Mutational series of a minibinder against archaeal ribosomal protein eS6

The target, archaeal small ribosomal subunit protein eS6: MPKASVVKIVVSDPKSGKAIQIETKEPQWLYGKKIGDTIDGSKIGLDGYELKITGGSDIAGFPMRKEVEGAVRKKIWWWVDKRMRVKKTVYGNTISDEIVQVNTVIVKYGEKPFEEIYNEFKSNKQ

The starting design, a 65-residue minibinder: SAYEEYRRLYQELRRLLVEVVGYSEEEAEEFIAEFLGAPGVAEEKIEDMREFIRELRERRRRLRQ

Computed backbone of the complex, before any changes:
């Protein structure tokens, strides 16, 4: 099966509540990293920034889950209410070539203010 | 087709969540969205919905007794 050749990295700024999406066309540097890991923002043009992986989605749309180990799809129990649980499919906590989106949150800011980066991103998208 | 099966199961699941669990239409839509994840048809989603529907129908049967 073809794997994702482009991965969207969502960068969320907790201070402003704003987010941008940055594509990485050679995503191999993400492979093996897990939810909770910190990545270097310079890899996507955010010099001085550090980003924590909070989640993501695979090519089929299954969400990544921190508590599920590995780069695999797995069925987990999901409570409907006090009397009922069902199994649902999720993706594990480890990034592989099946992941198409990686969600991150800024944990360290670089010299360039995020508001300025956000405004440049909006201008280029138009 | 897989898409037609997905849509049929989705509508049935939504209906059963309202009927059996007592969700509002909005609550059912929100639950299904979290249950299935991002948009996209996949065999695992079809399997997950079929199992969920089976469980809801079993619960409905017990409540009617």

The site spanned a set of target strands and a neighbouring loop formed by A60, G61 and F62. The strands presented hydrophobic side chains (W78, V80, M84, V86) alongside charged and polar ones (R73, K75, D81, K88, T89). The binder faced this surface with its second and third helices, the loop between them and the end of its first helix.

All structures and binding effects here were computed, not measured, and may be mistaken. Each round mutated the best design so far, called the reference, and was judged against it.

Round 1. Introducing F35→W and A42→Y into the binder left its predicted affinity about the same. In helix 2, F35 had rested against target V86 and K88. W35 kept both contacts, reached target W78 and hydrogen-bonded to the backbone of target K87. In the loop, however, Y42 lost the contact that alanine had made with target F62, and binder D48 lost its hold on target K88 and the T89 backbone. Gains and losses may have cancelled, and the starting design remained the reference.

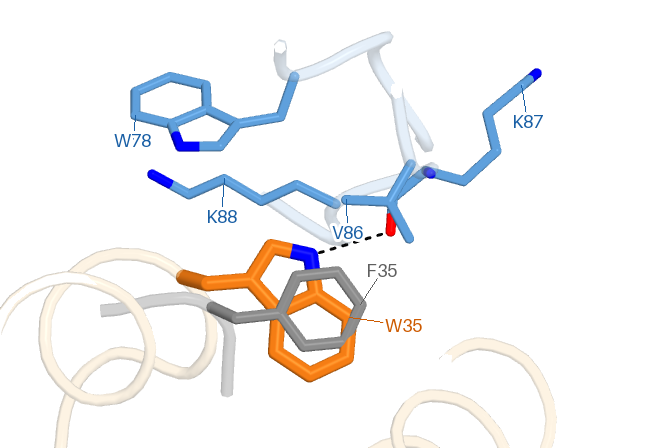
F35→W beside target W78, V86, K87 and K88, with the old side chain in gray, the new one in orange and target residues in blue. These views use one predicted model apiece and draw its polar contacts as dashes; the text goes by what most predictions agree on, which may be fewer bonds.

Round 2. The predicted affinity conferred by E55→Q and R59→K trailed that of the reference. Both positions lay in helix 3. E55 had packed against target M84, whereas Q55 only grazed M84, R85 and V86. K59 preserved the salt bridge to target D81 and no longer placed a positive charge near target R83. These contacts did not readily explain the decline, and neither mutation was kept.

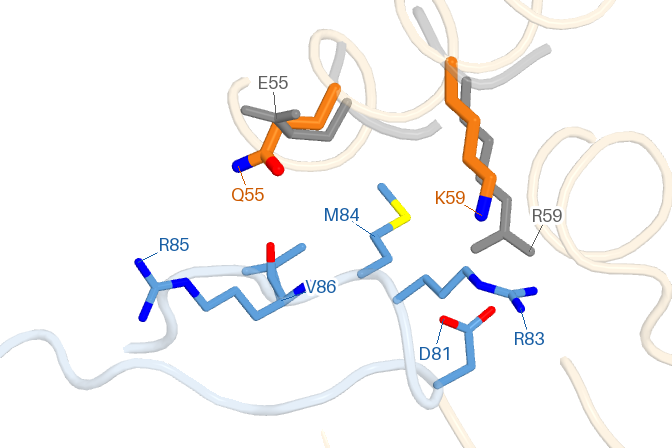
R59→K and E55→Q with target D81, R83, M84, R85 and V86.

Round 3. With E30→R and E55→A, modelled engagement of the target intensified. Position 30, in helix 2, had no stable contact with the target as either residue. The short A55 only brushed target M84 and V86. Removing a carboxylate from beside these hydrophobic residues may have helped, as may alanine's preference for helices, but the two mutations were not tested separately. Both entered the reference.

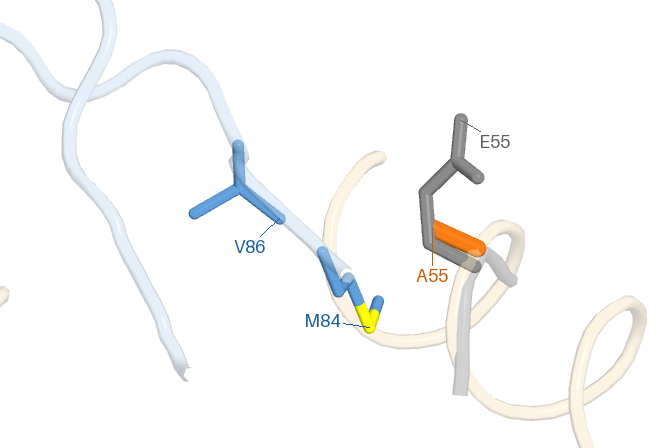
E55→A with target M84 and V86.

Round 4. The variant carrying A2→L and I32→L looked like a better binder than the reference in the predictions. Neither position 2 in helix 1 nor position 32 in helix 2 made lasting contact with the target, before or after, and binder E44 stopped packing against target T89. The interface therefore offered no explanation, although leucine might have stabilised the binder's own helices. Both mutations were carried forward.

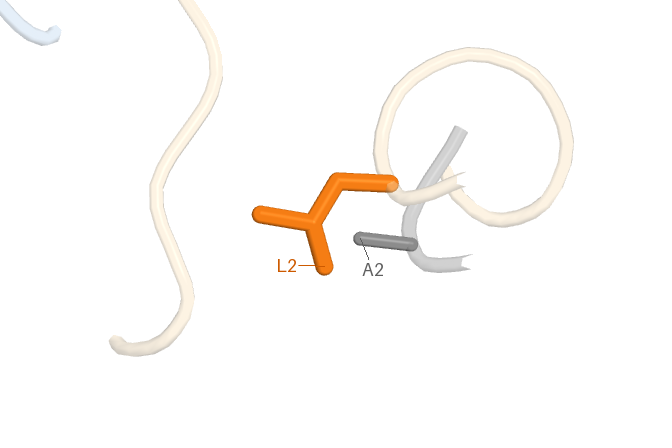
A2→L, with no target residue near enough to be drawn.

Round 5. For E44→N with D48→W, predicted affinity was compromised. These two acidic residues of helix 3 had formed salt bridges, E44 with target R73 and D48 with target K75. In a shifted pose, N44 hydrogen-bonded to the backbone of target A60 and G61, while W48 lay against target F62, P63 and K88. The new contacts apparently did not make up for losing both charge pairs, and the reference stood.

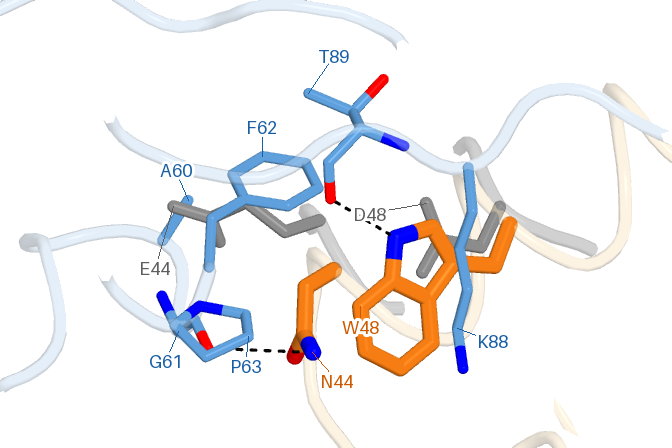
D48→W and E44→N with target A60, G61, F62, P63, K88 and T89, the old binder superimposed on the new pose.

Round 6. Introducing Y23→Q and E34→I left computed affinity essentially unchanged. Binder loop residue Y23 had hydrogen-bonded to the backbone of target V80, and Q23 found no steady partner. In helix 2, I34 did what glutamate had done, leaning on target W78 and bonding through its backbone to target K88. This suggested that neither the Y23 hydrogen bond nor the charge at 34 was essential. The pair was not retained.

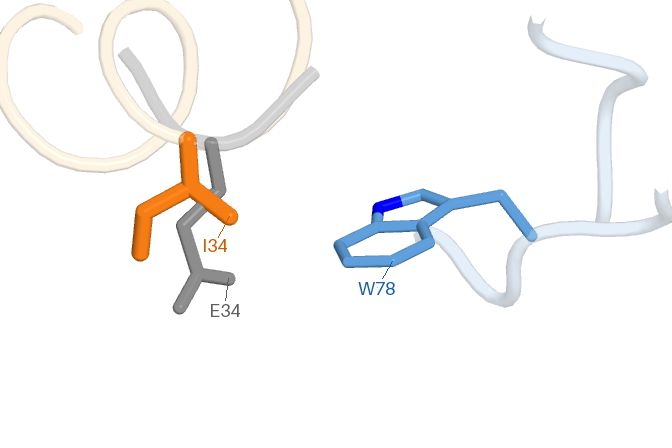
E34→I next to target W78.

Round 7. The predicted affinity conferred by V21→Y exceeded that of the reference. At the end of helix 1, valine had touched target V80 and D81. Tyrosine kept both, extended to target M84 and added a hydrogen bond to D81. An aromatic ring with a polar tip plausibly suited this mixed hydrophobic and acidic patch. Elsewhere, binder F35 gained contact with target W78 and binder E47 paired with target K75, while binder Y23 lost its hydrogen bond and binder F52 and L56 eased off target M84. Y21 joined the reference.

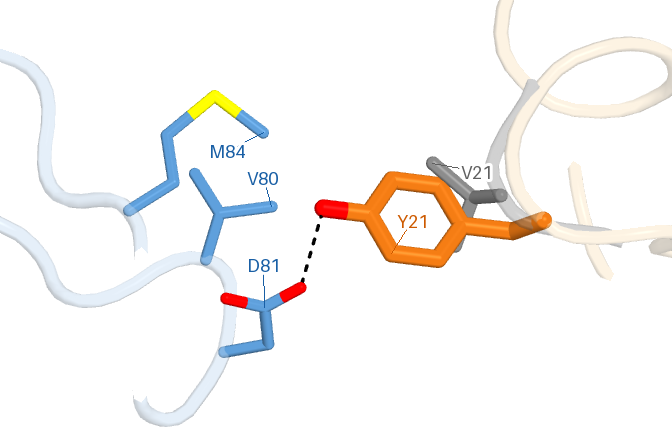
V21→Y with target V80, D81 and M84, the old binder superimposed on the new pose.

Round 8. With Y21→L and G40→S, modelled engagement waned sharply. L21 scarcely reached target V80 and D81, and both the hydrogen bond and the M84 contact disappeared. In the binder loop, S40 packed against target A60 and bonded to its backbone, where glycine had made only slight contact. Given round 7, losing the tyrosine was the likelier cause, though replacing a flexible loop glycine could also have had a cost. Neither mutation was kept.

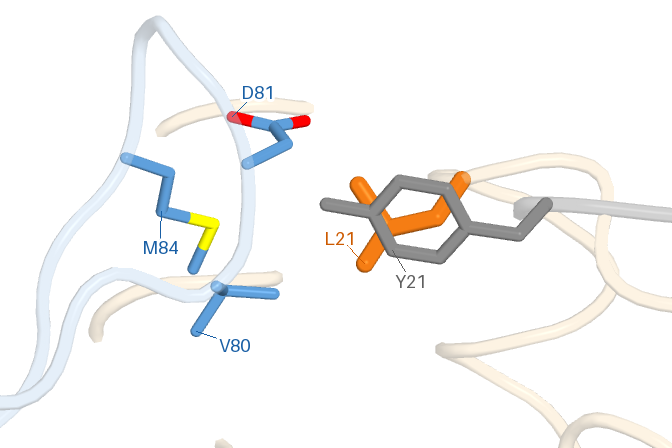
Y21→L with target V80, D81 and M84.

Round 9. The F35→H and L56→I variant looked like a far worse binder in the predictions. F35 had nestled among target W78, V86 and K88, whereas L56 in helix 3 had only skimmed target M84. The variant could not be placed reliably on the target, so its contacts were unknown. A smaller, more polar ring may have suited the largely hydrophobic patch poorly, but its effect was not isolated. The reference was unchanged.

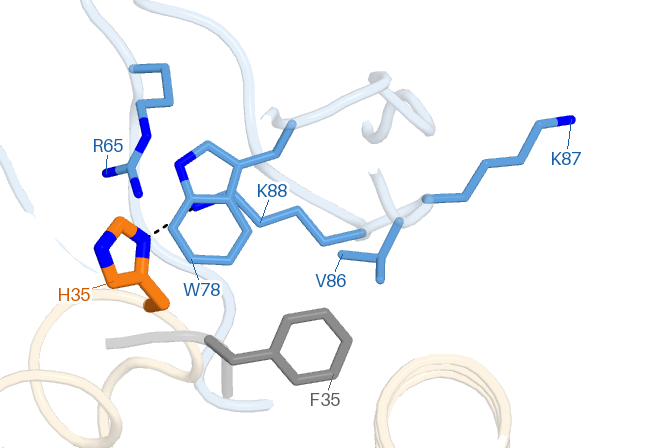
F35→H with target R65, W78, V86, K87 and K88.

Round 10. For A38→H with A42→I, predicted affinity was severely compromised. In the binder loop, A38 had sat against target G61, the two joined by a backbone hydrogen bond, and A42 had lightly touched target A60, F62 and R73. No dependable bound arrangement emerged for the variant, which was dropped. Since a bulky residue at 42 had been tolerated in round 1, crowding of the close backbone approach at 38 seemed the more plausible cause.

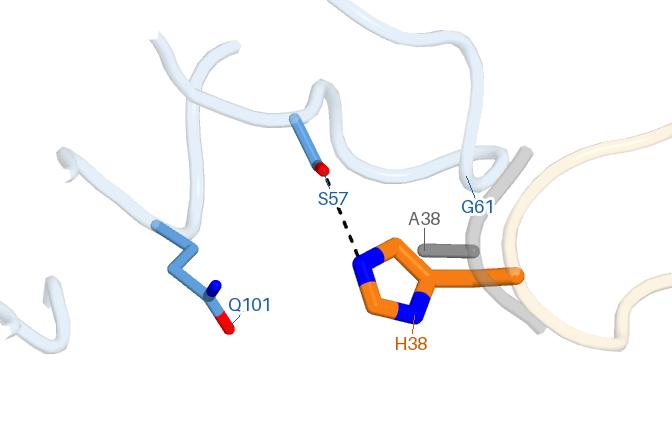
A38→H with target S57, G61 and Q101.

Round 11. Introducing D48→T and A55→T greatly decreased expected affinity. D48 had paired with target K75, packed against target K88 and T89, and hydrogen-bonded to both the backbone and side chain of T89. A55 had been at the margin of target M84 and V86. The variant's pose was too uncertain to interpret. Threonine cannot form a salt bridge, and two β-branched residues may also have weakened helix 3. Both mutations were discarded.

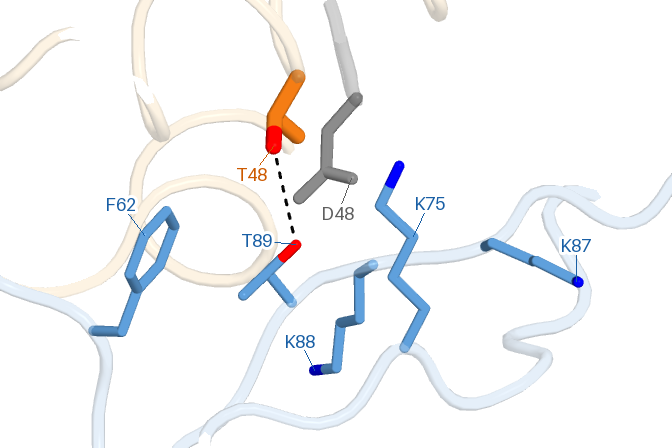
D48→T with target F62, K75, K87, K88 and T89.

Round 12. The computed affinity conferred by E44→K and L56→Y fell far below that of the reference. E44 had lain against target F62 and T89 while pairing with target R73, and L56 had hardly met target M84. The variant gave no trustworthy pose and was not kept. Lysine would be expected to turn the attraction to R73 into repulsion, although the added bulk at 56 could have contributed.

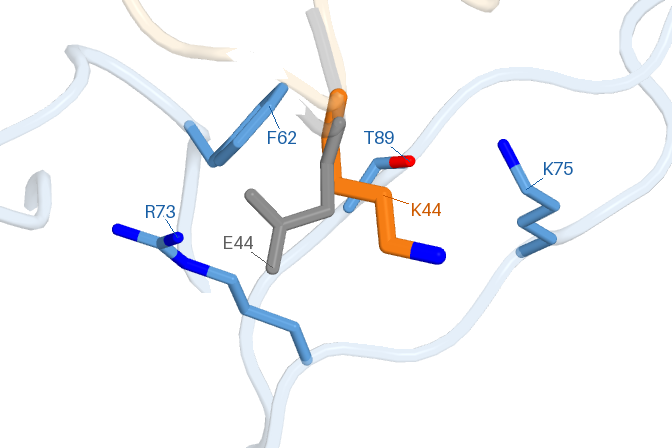
E44→K with target F62, R73, K75 and T89, the variant superimposed on the earlier design's pose.

Round 13. With F35→Y and K45→R, predicted engagement of the target weakened greatly. Y35 retained the contacts with target W78, V86 and K88 and added a hydrogen bond to the K87 backbone. In helix 3, R45 bonded to the backbone of target A60 and rested on target F62, just as lysine had. Binder A38 stopped packing against target G61, while binder A42 gained contact with F62. Such small changes did not account for so large a drop, and the reference stayed in place.

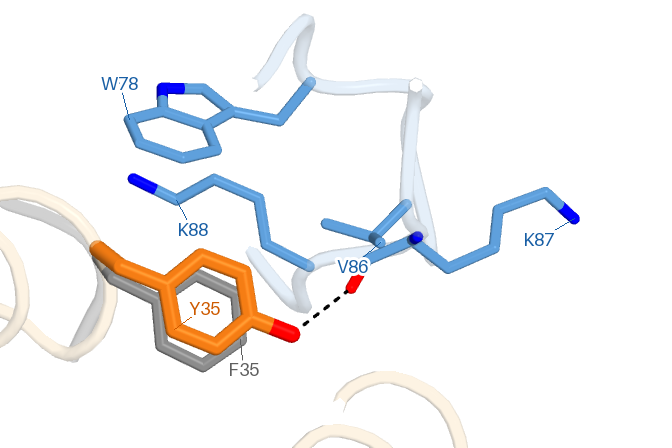
F35→Y with target W78, V86, K87 and K88.

Round 14. The A42→L and D48→H variant was modelled as a much poorer binder than the reference. A42 had made only glancing contacts, whereas D48 had engaged target K75, K88 and T89. No reliable complex was obtained, and the pair was rejected. As in rounds 5 and 11, the decline accompanied loss of the aspartate, which pointed to its importance, although it was never mutated alone.

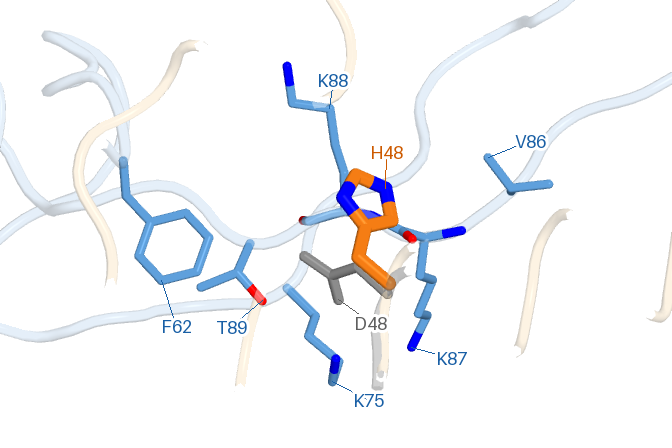
D48→H with target F62, K75, V86, K87, K88 and T89, the variant superimposed on the earlier design's pose.

Round 15. For E34→P alone, predicted affinity was heavily compromised. P34 kept the backbone hydrogen bond to target K88 but lost the packing against target W78 that both glutamate and isoleucine had provided. Binder Y21 also came away from target V80 and D81. Proline lacks the amide hydrogen that a helix uses for its internal bonds, so it may have distorted helix 2 and disturbed the wider interface. It was not adopted.

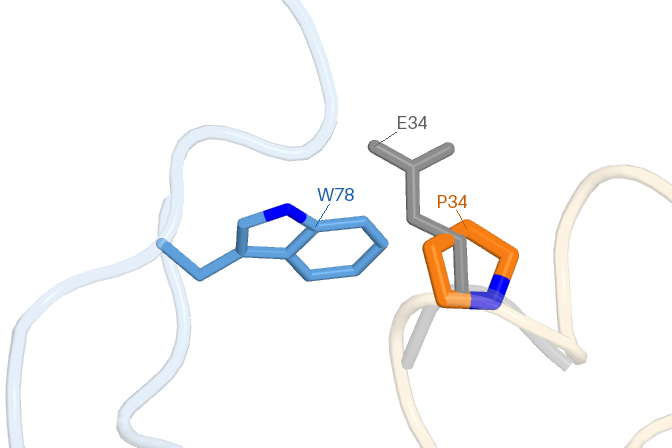
E34→P next to target W78.

Round 16. Introducing A55→Y lowered modelled affinity by a wide margin. Tyrosine packed against target M84, which alanine had only brushed, so the contacts alone did not explain the loss. Together with round 3, the result suggested that this helix 3 position preferred a small side chain, and it showed that an added contact need not be a benefit. A55 was retained.

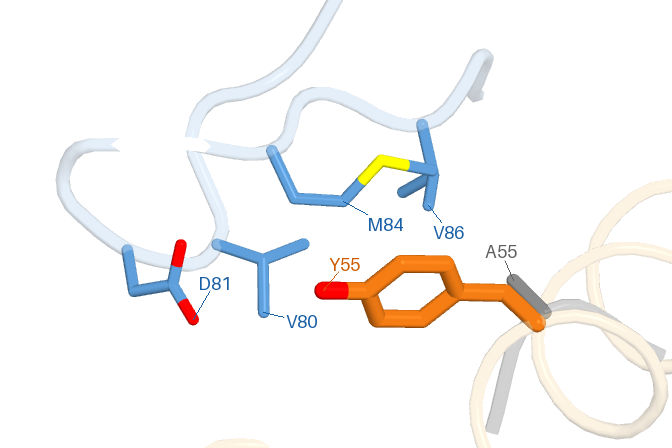
A55→Y with target V80, D81, M84 and V86.

Round 17. The predicted affinity conferred by K45→E lagged far behind that of the reference. E45 still rested on target F62 but lost the hydrogen bond to the A60 backbone, consistent with glutamate being unable to donate one as lysine does. Binder A38 also separated from target G61, and binder E34 lost its backbone bond to target K88. K45 may therefore have helped hold the binder against the target loop. The mutation was not kept.

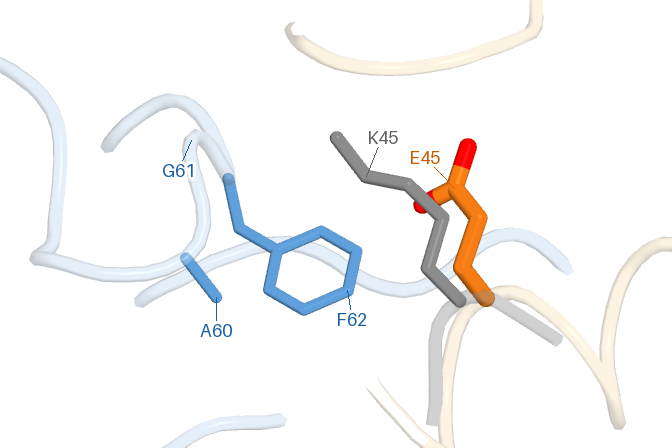
K45→E with target A60, G61 and F62.

The best design overall was the reference established in round 7, carrying A2→L, V21→Y, E30→R, I32→L and E55→A. It was predicted to bind far better than the starting design, with a confidently modelled interface.

Its sequence: SLYEEYRRLYQELRRLLVEVYGYSEEEAERFLAEFLGAPGVAEEKIEDMREFIRALRERRRRLRQ

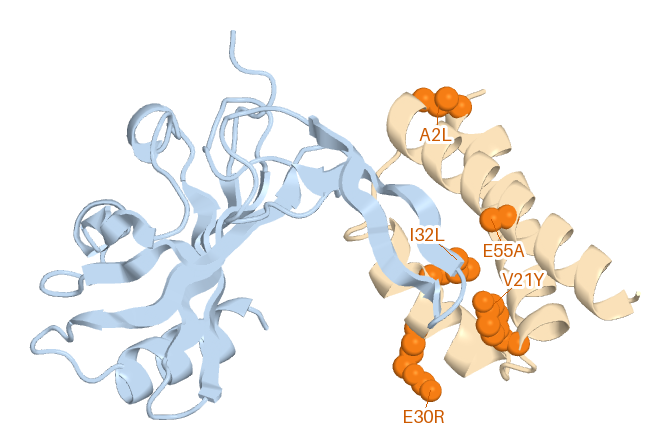
The final complex, with the target in pale blue, the binder in pale orange and side chains that differ from the start as orange spheres.

On the target's hydrophobic strands, the predictions favoured aromatic side chains. Binder F31, F35 and F52 together covered target W78, V80 and V86, and tyrosine at 21, the only improvement traced to a single mutation, bridged target V80, D81 and M84. Position 34 accepted glutamate or isoleucine against target W78. Position 35 tolerated tryptophan, while variants with histidine or tyrosine there fared badly, though each of the three carried a second mutation.

Around that patch, they favoured complementary charges: acidic binder residues at 44, 47 and 48 facing target R73 and K75, with D48 also bonding to target T89, and binder R59 facing target D81. At the target's A60 to F62 loop, they favoured a small alanine at binder position 38 and a hydrogen-bond-donating lysine at 45. The clearest things to avoid were proline at 34, glutamate at 45 and a bulky tyrosine at 55, each tested alone. Paired mutations also argued against replacing Y21, A38, E44 or D48.